A binder for this site on a putative bacterial HTH domain antitoxin has to reconcile three kinds of chemistry: nonpolar side chains on helices, polar backbone along a loop, and scattered charges of both signs.

The target sequence: MRVAVDLPNDFVEMLTEQAIAKEMRLAYALSLFKDARITIAKAAELAGITIYEFMAACKANRIPVIEVSREELVQELQSIGRHP

The starting antibody Fv: VH: EVQLVESGGGLVQPGGSLRLSCAASGFTFSNYLMNWVRQAPGKGLEWVGEIAGVLGIITTHYAESVKGRFTISRDDSKNSLYLQMNSLKTEDTAVYYCARDPHLPGGGGFPPTPFDPWGQGTTVTVSS VL: DIVMTQTPLSLSVTPGQPASISCKSSQSVLFMIDISELNWVLQKPGQSPQRLIYEASNRFSGVPDRFSGSGSGTDFTLKISRVEAEDVGVYYCMQDLGLPTFGQGTKLEIK

In silico complex, binder last:
């Protein structure tokens, strides 16, 4: 579903429309995940990013990700080629 | 080797401003959340604030004691972290450290180690 | 804010004897199902802080194995099996789940 919103130029003048949409989707996904309204997989899908990227965003926003173990995180990093 | 070097400390009067820098080397700076931590003379460690750049989105947080007066920024092209301190108070007198933190605890990045390393610190003295 | 409470605040230990420092958080510091965002930092006299333990129980590279950390959720302990003269300093626990906060510090001295 598409949703049109009007945003004051002061808040968005330095950003492209695509960047604004991506940031808004991430902010919304973080909010829903923080409130336990969606799973991490659904949150990553909503934000249009990988689960690894979504978990990094959670850390940056101080949102715990209780449902994921260290083993699952390591496997996710290996699957996207993020190694030492 | 991984290094963080703080600079920009000095003597300033209450109400004044000062800008601290933290020069980073030996790691991919953009992959890390960066912190400022301070220590007043004879006191313990106090976190000041942090800055992350996940997916190109800058996220900052500040301790309540400095919110509205201090601003953290980073320039990933220069591997540099900054702390702009305005409306300085005598209680802001401290040694200021920068410290590195990975964006994701237990992540696959090397090394997966929070608050490692710490810089050597730069001293800010706020007095009349 | 998550409050970190250390006990004791001061500790005087005979060389070769064990030491134990408690750290309690006002709320859980679990980030992931099996990861606590609890770290230990040592500040030796006249030096900047240095890393010691991360994720409650993992030693940083170069930290002697006489240092061990344990605990999960809200209650954590740092143990030194045999204290040496080089271990003198102030030990801080800190959490990195919420906005980072430090305990008050525990000063370790040799008697």
């Amino acid at each position: 579903m598409r949703v049109a919103v009007d945003l004051p130029n002061d808040f968005v003048e330095m950003l492209t429309e695509q960047a604004i949409a991506k940031e808004m989707r991430l902010a919304y996904a973080l909010s829903l995940f923080k409130d336990a309204r969606i799973t991490i997989a659904k949150a990553a899908e909503l934000a249009g990013i990988t689960i690894y990227e979504f978990m990094a965003a959670c850390k940056a926003n101080r949102i715990p990700v209780i449902e994921v173990s260290r083993e699952e995180l390591v496997q996710e990093l290996q699957s996207i080629g993020r190694h030492p | 080797e991984v290094q963080l070097v703080e600079s920009g400390g000095g003597l300033v009067q209450p109400g004044g401003s000062l800008r601290l820098s933290c020069a980073a080397s030996g790691f991919t700076f953009s992959n890390y959340l960066m912190n400022w931590v301070r220590q007043a003379p004879g006191k313990g460690l106090e976190w000041v604030g942090e800055i992350a750049g996940v997916l190109g989105i800058i996220t900052t947080h500040y301790a309540e004691s400095v919110k509205g007066r201090f601003t953290i920024s980073r320039d990933d092209s220069k591997n540099s972290l900054y702390l702009q301190m305005n409306s300085l108070k005598t209680e802001d007198t401290a040694v200021y450290y920068c410290a590195r933190d990975p964006h994701l605890p237990g992540g696959g990045g090397f090394p997966p180690t929070p608050f490692d390393p710490w810089g050597q610190g730069t001293t800010v003295t706020v007095s009349s | 804010d998550i409050v970190m409470t250390q006990t004791p605040l001061s500790l005087s230990v005979t060389p070769g004897q064990p030491a134990s420092i408690s750290c309690k958080s006002s709320q859980s510091v679990l980030f992931m199902i099996d990861i606590s965002e609890l770290n230990w930092v040592l500040q030796k006299p006249g030096q900047s802080p240095q890393r010691l333990i991360y994720e409650a129980s993992n030693r940083f590279s170069g930290v002697p194995d006489r240092f061990s950390g344990s605990g999960s959720g809200t209650d954590f302990t740092l143990k030194i099996s045999r204290v040496e003269a080089e271990d003198v300093g102030v030990y801080y626990c800190m959490q990195d789940l919420g906005l980072p906060t430090f305990g008050q510090g525990t000063k370790l001295e040799i008697k």

Binder residues carry H: or L: for the heavy or light chain, and target residues have no prefix; numbering is sequential along each chain. All structures and changes in binding described here are computed predictions, not measurements.

What does H:Gly108Pro do in CDR-H3? The modelled interface stays about level. Glycine has no steady contact, while proline rests against Tyr52. H:Leu104 loses Leu73, however, which may cancel the gain.

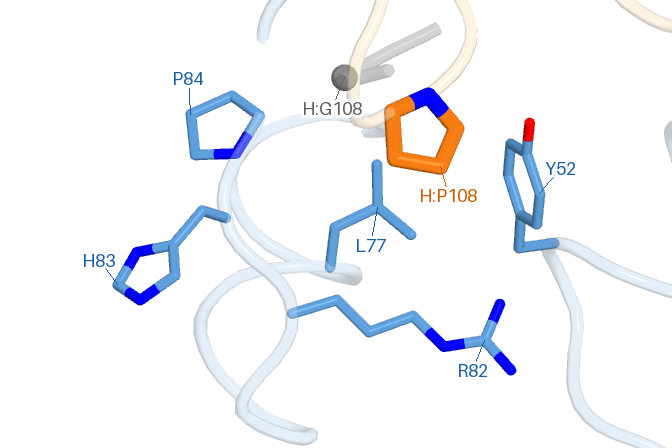
H:Gly108Pro near Tyr52 and Leu77, with the old side chain gray, the new one orange and target residues blue. The close-ups each come from a single predicted structure, whose polar contacts are dashed; the discussion ignores those that don't recur across predictions.

How do L:Ile33Leu and L:Glu37Tyr fare together in CDR-L1? The variant is inferior by the score. Originally, L:Ile33 pairs its backbone with Ile66 and Val68, and L:Glu37 forms a salt bridge with Lys59. The variant cannot be placed reliably; losing the charge is a plausible cause, but neither mutation is isolated.

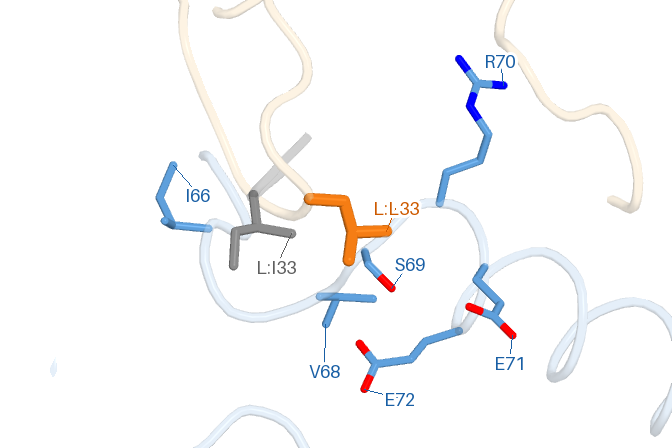
L:Ile33Leu, laid onto the earlier design's pose, near Ile66, Val68 and Ser69.

What follows from L:Phe31Gly? The modelled interface deteriorates. Phenylalanine lies against Lys59, Ile63, Pro64 and Val65, and makes backbone hydrogen bonds with Val65 and Ile66. Glycine yields no dependable pose, suggesting that the ring helps seat CDR-L1 along the target loop.

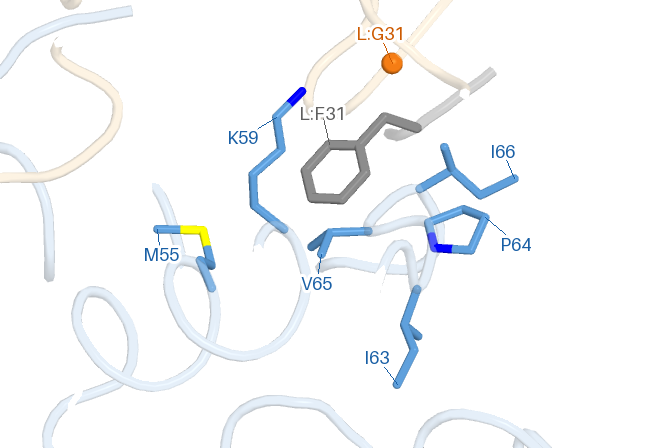
L:Phe31Gly near Lys59, Ile63, Pro64 and Val65.

Does L:Asp96Glu matter in CDR-L3? By the score, hardly at all. The longer acid keeps the backbone hydrogen bonds to Lys59 and Arg62 and the salt bridge with Lys59. It gives up the salt bridge with Arg62, apparently at little cost.

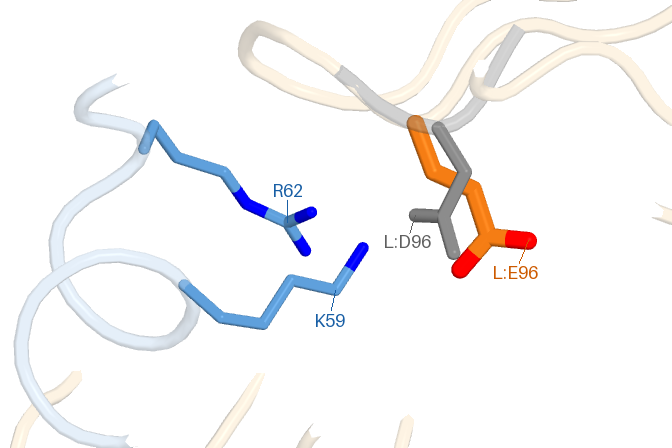
L:Asp96Glu beside Lys59 and Arg62.

What about H:Glu50Asp in CDR-H2? The variant is comparable by the score. The shorter acid still pairs with Arg62, which may suffice, although H:Val54 loses Ala60 and L:Asp96 loses its salt bridge with Arg62.

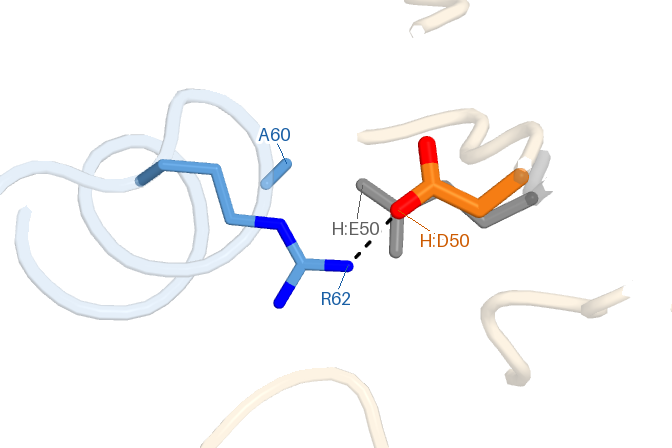
H:Glu50Asp near Ala60 and Arg62.

What comes of combining H:Phe110Trp with L:Ile33Met? The modelled interface is essentially unchanged. Either aromatic ring meets Pro84. Methionine preserves the backbone bonds to Ile66 and Val68 and the contact with Ser69, while trading packing against Val68 for Glu67.

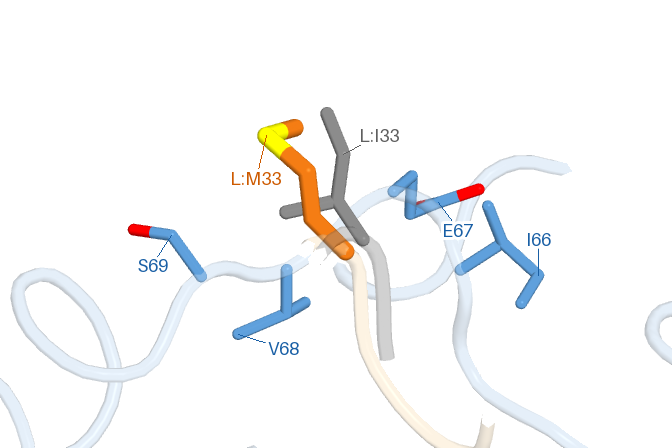
L:Ile33Met along Ile66, Glu67, Val68 and Ser69.

How does L:Met32Thr compare? It is roughly equal by the score. Methionine touches Met55, Val65, Val68, Ser69 and Leu73, whereas the smaller threonine reaches only Val68. New packing of L:Ile33 against Ile66 and Glu67 may compensate.

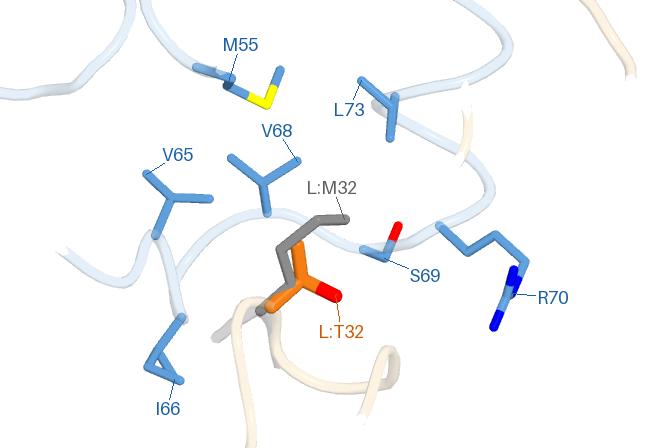
L:Met32Thr near Met55, Val65, Val68 and Leu73.

What is the effect of L:Ile33Arg? The modelled interface improves, making this the best design so far. Arginine keeps the backbone pairing and the Ser69 contact, and adds a hydrogen bond to the Glu67 backbone and a salt bridge with Glu72. Its reach and positive charge probably outweigh the loss of packing against Val68 and of the contact between H:Phe110 and Pro84.

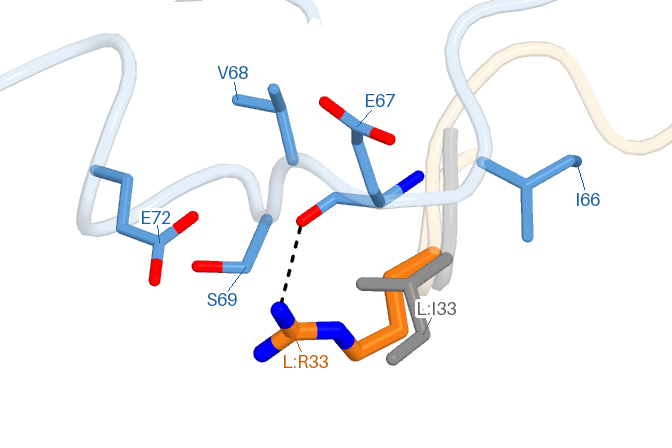
L:Ile33Arg near Glu67, Ser69 and Glu72.

With arginine carried forward, how do H:Gly108Ser and L:Arg33Tyr fare? The pair is inferior by the score. H:Gly108 only grazes Leu77, while L:Arg33 makes a salt bridge with Glu72 that tyrosine cannot. That loss may be responsible, but the variant has no reliable pose and the serine could contribute.

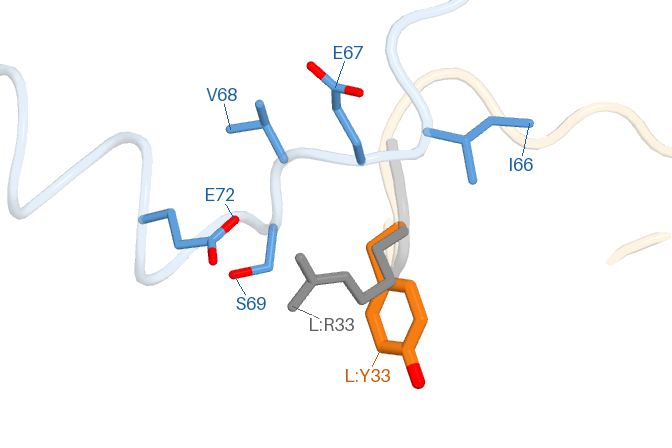
L:Arg33Tyr near Glu67, Ser69 and Glu72.

Does L:Gly98Ser change anything in CDR-L3? The modelled interface holds about steady. Both residues form a backbone hydrogen bond to Arg62, so a small side chain seems to fit. Elsewhere, H:Leu104 loses contact with Ala56.

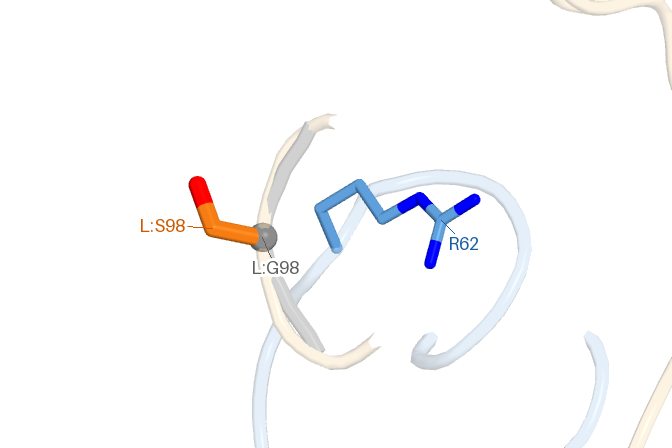
L:Gly98Ser beside Arg62.

What happens with L:Arg33Pro? The modelled interface deteriorates. Arginine bonds to the backbone of Ile66, Glu67 and Val68 and pairs with Glu72. No trustworthy pose emerges for proline, which lacks both the charge and a backbone amide hydrogen, so it probably disrupts both kinds of interaction.

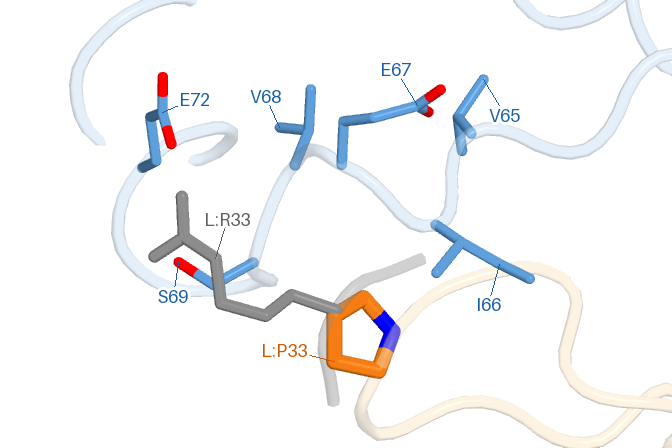
L:Arg33Pro near Ile66, Val68 and Glu72.

Where does L:Ile35Gln stand? It is inferior by the score. Isoleucine packs against Arg70, and glutamine hydrogen-bonds to it instead. Meanwhile, L:Met32 gains Val65 and L:Asp96 loses its salt bridge with Arg62. Nonpolar cover for Arg70 may be worth more than a hydrogen bond that water can also supply.

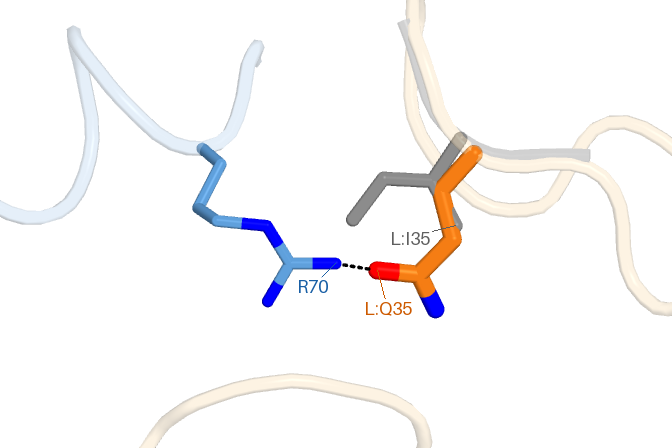
L:Ile35Gln beside Arg70.

What does L:Gly98Pro bring? The modelled interface deteriorates. Packing against Arg62 replaces the backbone hydrogen bond, and Arg62 also loses its salt bridges with H:Glu50 and L:Asp96 and its backbone bond with the latter. H:His61 now touches Arg62 and H:Phe110 regains Pro84, but these contacts seem a poor exchange for the polar network.

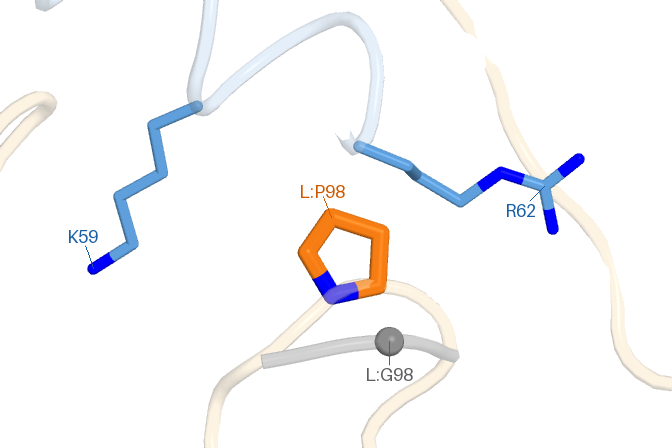
L:Gly98Pro near Lys59 and Arg62.

How do H:Pro102Ser and H:His103Asn perform in CDR-H3? The variant is superior by the score, and both mutations are carried forward. Serine brushes Lys59, where proline has no steady contact; asparagine, like histidine, only skims Ala56 and Lys59; and H:Leu104 loses Ala56. These contacts do not explain the gain, and neither mutation can be credited alone.

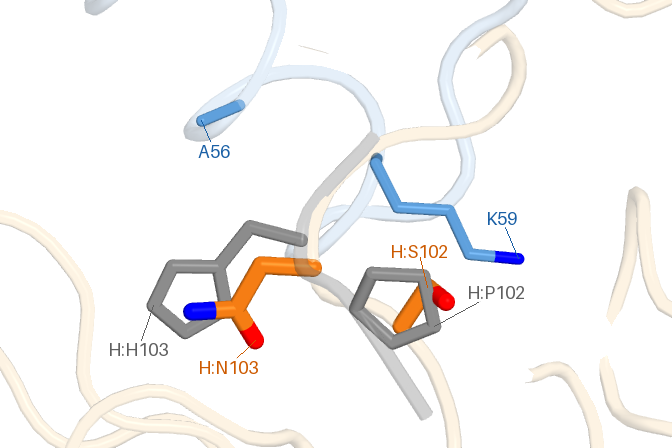
H:Pro102Ser and H:His103Asn near Ala56 and Lys59.

What results from L:Leu97Val? The modelled interface improves, and this becomes the best design so far. Both side chains sit against Pro64, while H:Pro105 loses contact with Lys59. The compact valine may fit the loop better, though the contacts leave the reason open.

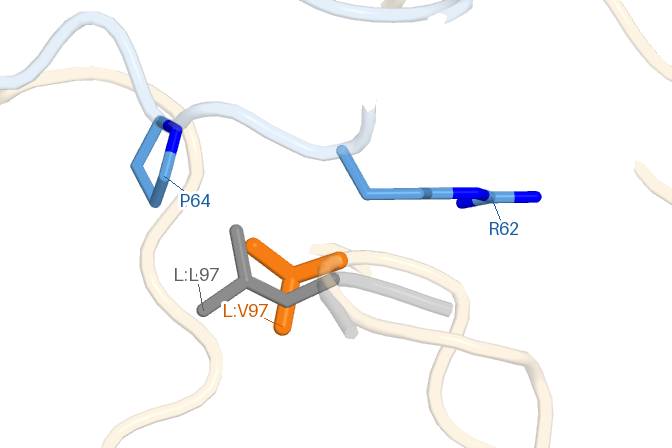
L:Leu97Val near Arg62 and Pro64.

How does L:Asp34Leu compare? It is far inferior by the score. Aspartate lies against Ser69 and Arg70 and hydrogen-bonds to the Arg70 backbone. The leucine variant cannot be positioned with confidence; its nonpolar side chain presumably leaves that backbone group without a partner.

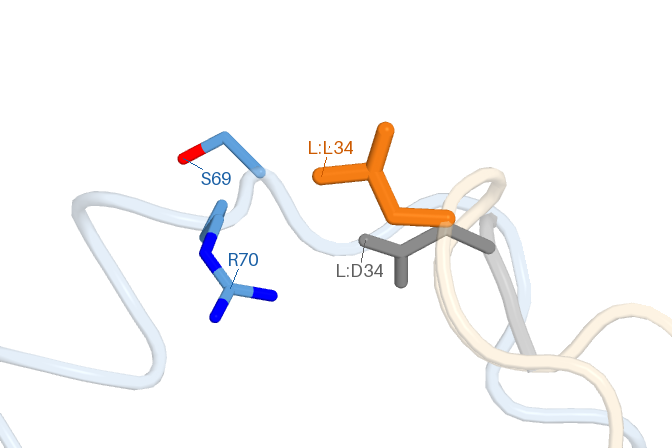
L:Asp34Leu beside Ser69 and Arg70.

What do L:Asp96Gln and L:Pro100Gln do together? The modelled interface deteriorates. L:Gln96 keeps the backbone bond to Arg62 but loses the one to Lys59 and the salt bridges to both. L:Gln100 scarcely reaches Arg62, against which proline packs. L:Val97 also loses Pro64 and L:Gly98 its bond to Arg62, although H:Pro105 regains Lys59. Removing the charge may matter, but the mutations' effects cannot be separated.

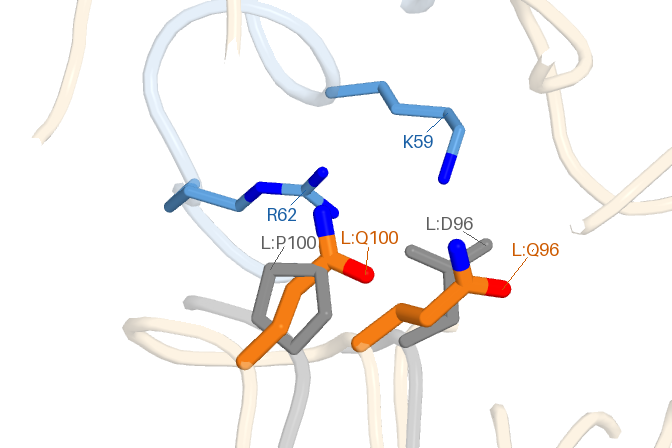
L:Asp96Gln and L:Pro100Gln near Lys59 and Arg62.

The best design overall carries H:Pro102Ser, H:His103Asn, L:Ile33Arg and L:Leu97Val. It is far superior to the start by the score, and its interface is predicted with moderate confidence.

Its sequence: VH: EVQLVESGGGLVQPGGSLRLSCAASGFTFSNYLMNWVRQAPGKGLEWVGEIAGVLGIITTHYAESVKGRFTISRDDSKNSLYLQMNSLKTEDTAVYYCARDSNLPGGGGFPPTPFDPWGQGTTVTVSS VL: DIVMTQTPLSLSVTPGQPASISCKSSQSVLFMRDISELNWVLQKPGQSPQRLIYEASNRFSGVPDRFSGSGSGTDFTLKISRVEAEDVGVYYCMQDVGLPTFGQGTKLEIK

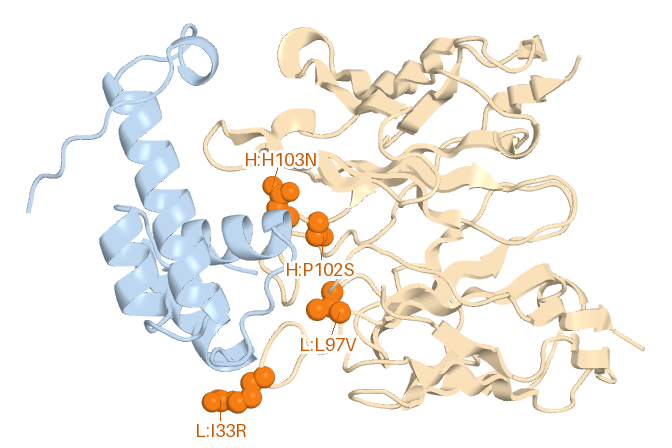
The final complex, with the target pale blue, the binder pale orange and side chains that differ from the start as orange spheres.

Against this target, the predictions favor a CDR-L1 that pairs with the backbone of Val65, Ile66 and Val68. Its preferred side chains are an aromatic ring at L:31, arginine at L:33 to reach Glu72, aspartate at L:34 for the Arg70 backbone, and a nonpolar group at L:35.

They also favor acids around the target's positive charges: L:Glu37 and L:Asp96 at Lys59; H:Glu50, H:Asp101 and L:Asp96 at Arg62; and L:Glu55 at Arg70. Either acid serves at H:50 or L:96. Nonpolar H:Val54, H:Leu55 and H:Leu104 cover the helical surface, valine is preferred to leucine at L:97, and serine and asparagine are favored as a pair at H:102 and H:103. Position L:32 accepts methionine or threonine, and L:98 glycine or serine.

The changes predicted to be harmful are removing the ring at L:31, placing proline at L:33 or L:98, putting glutamine at L:35 and, above all, replacing the aspartate at L:34 with leucine.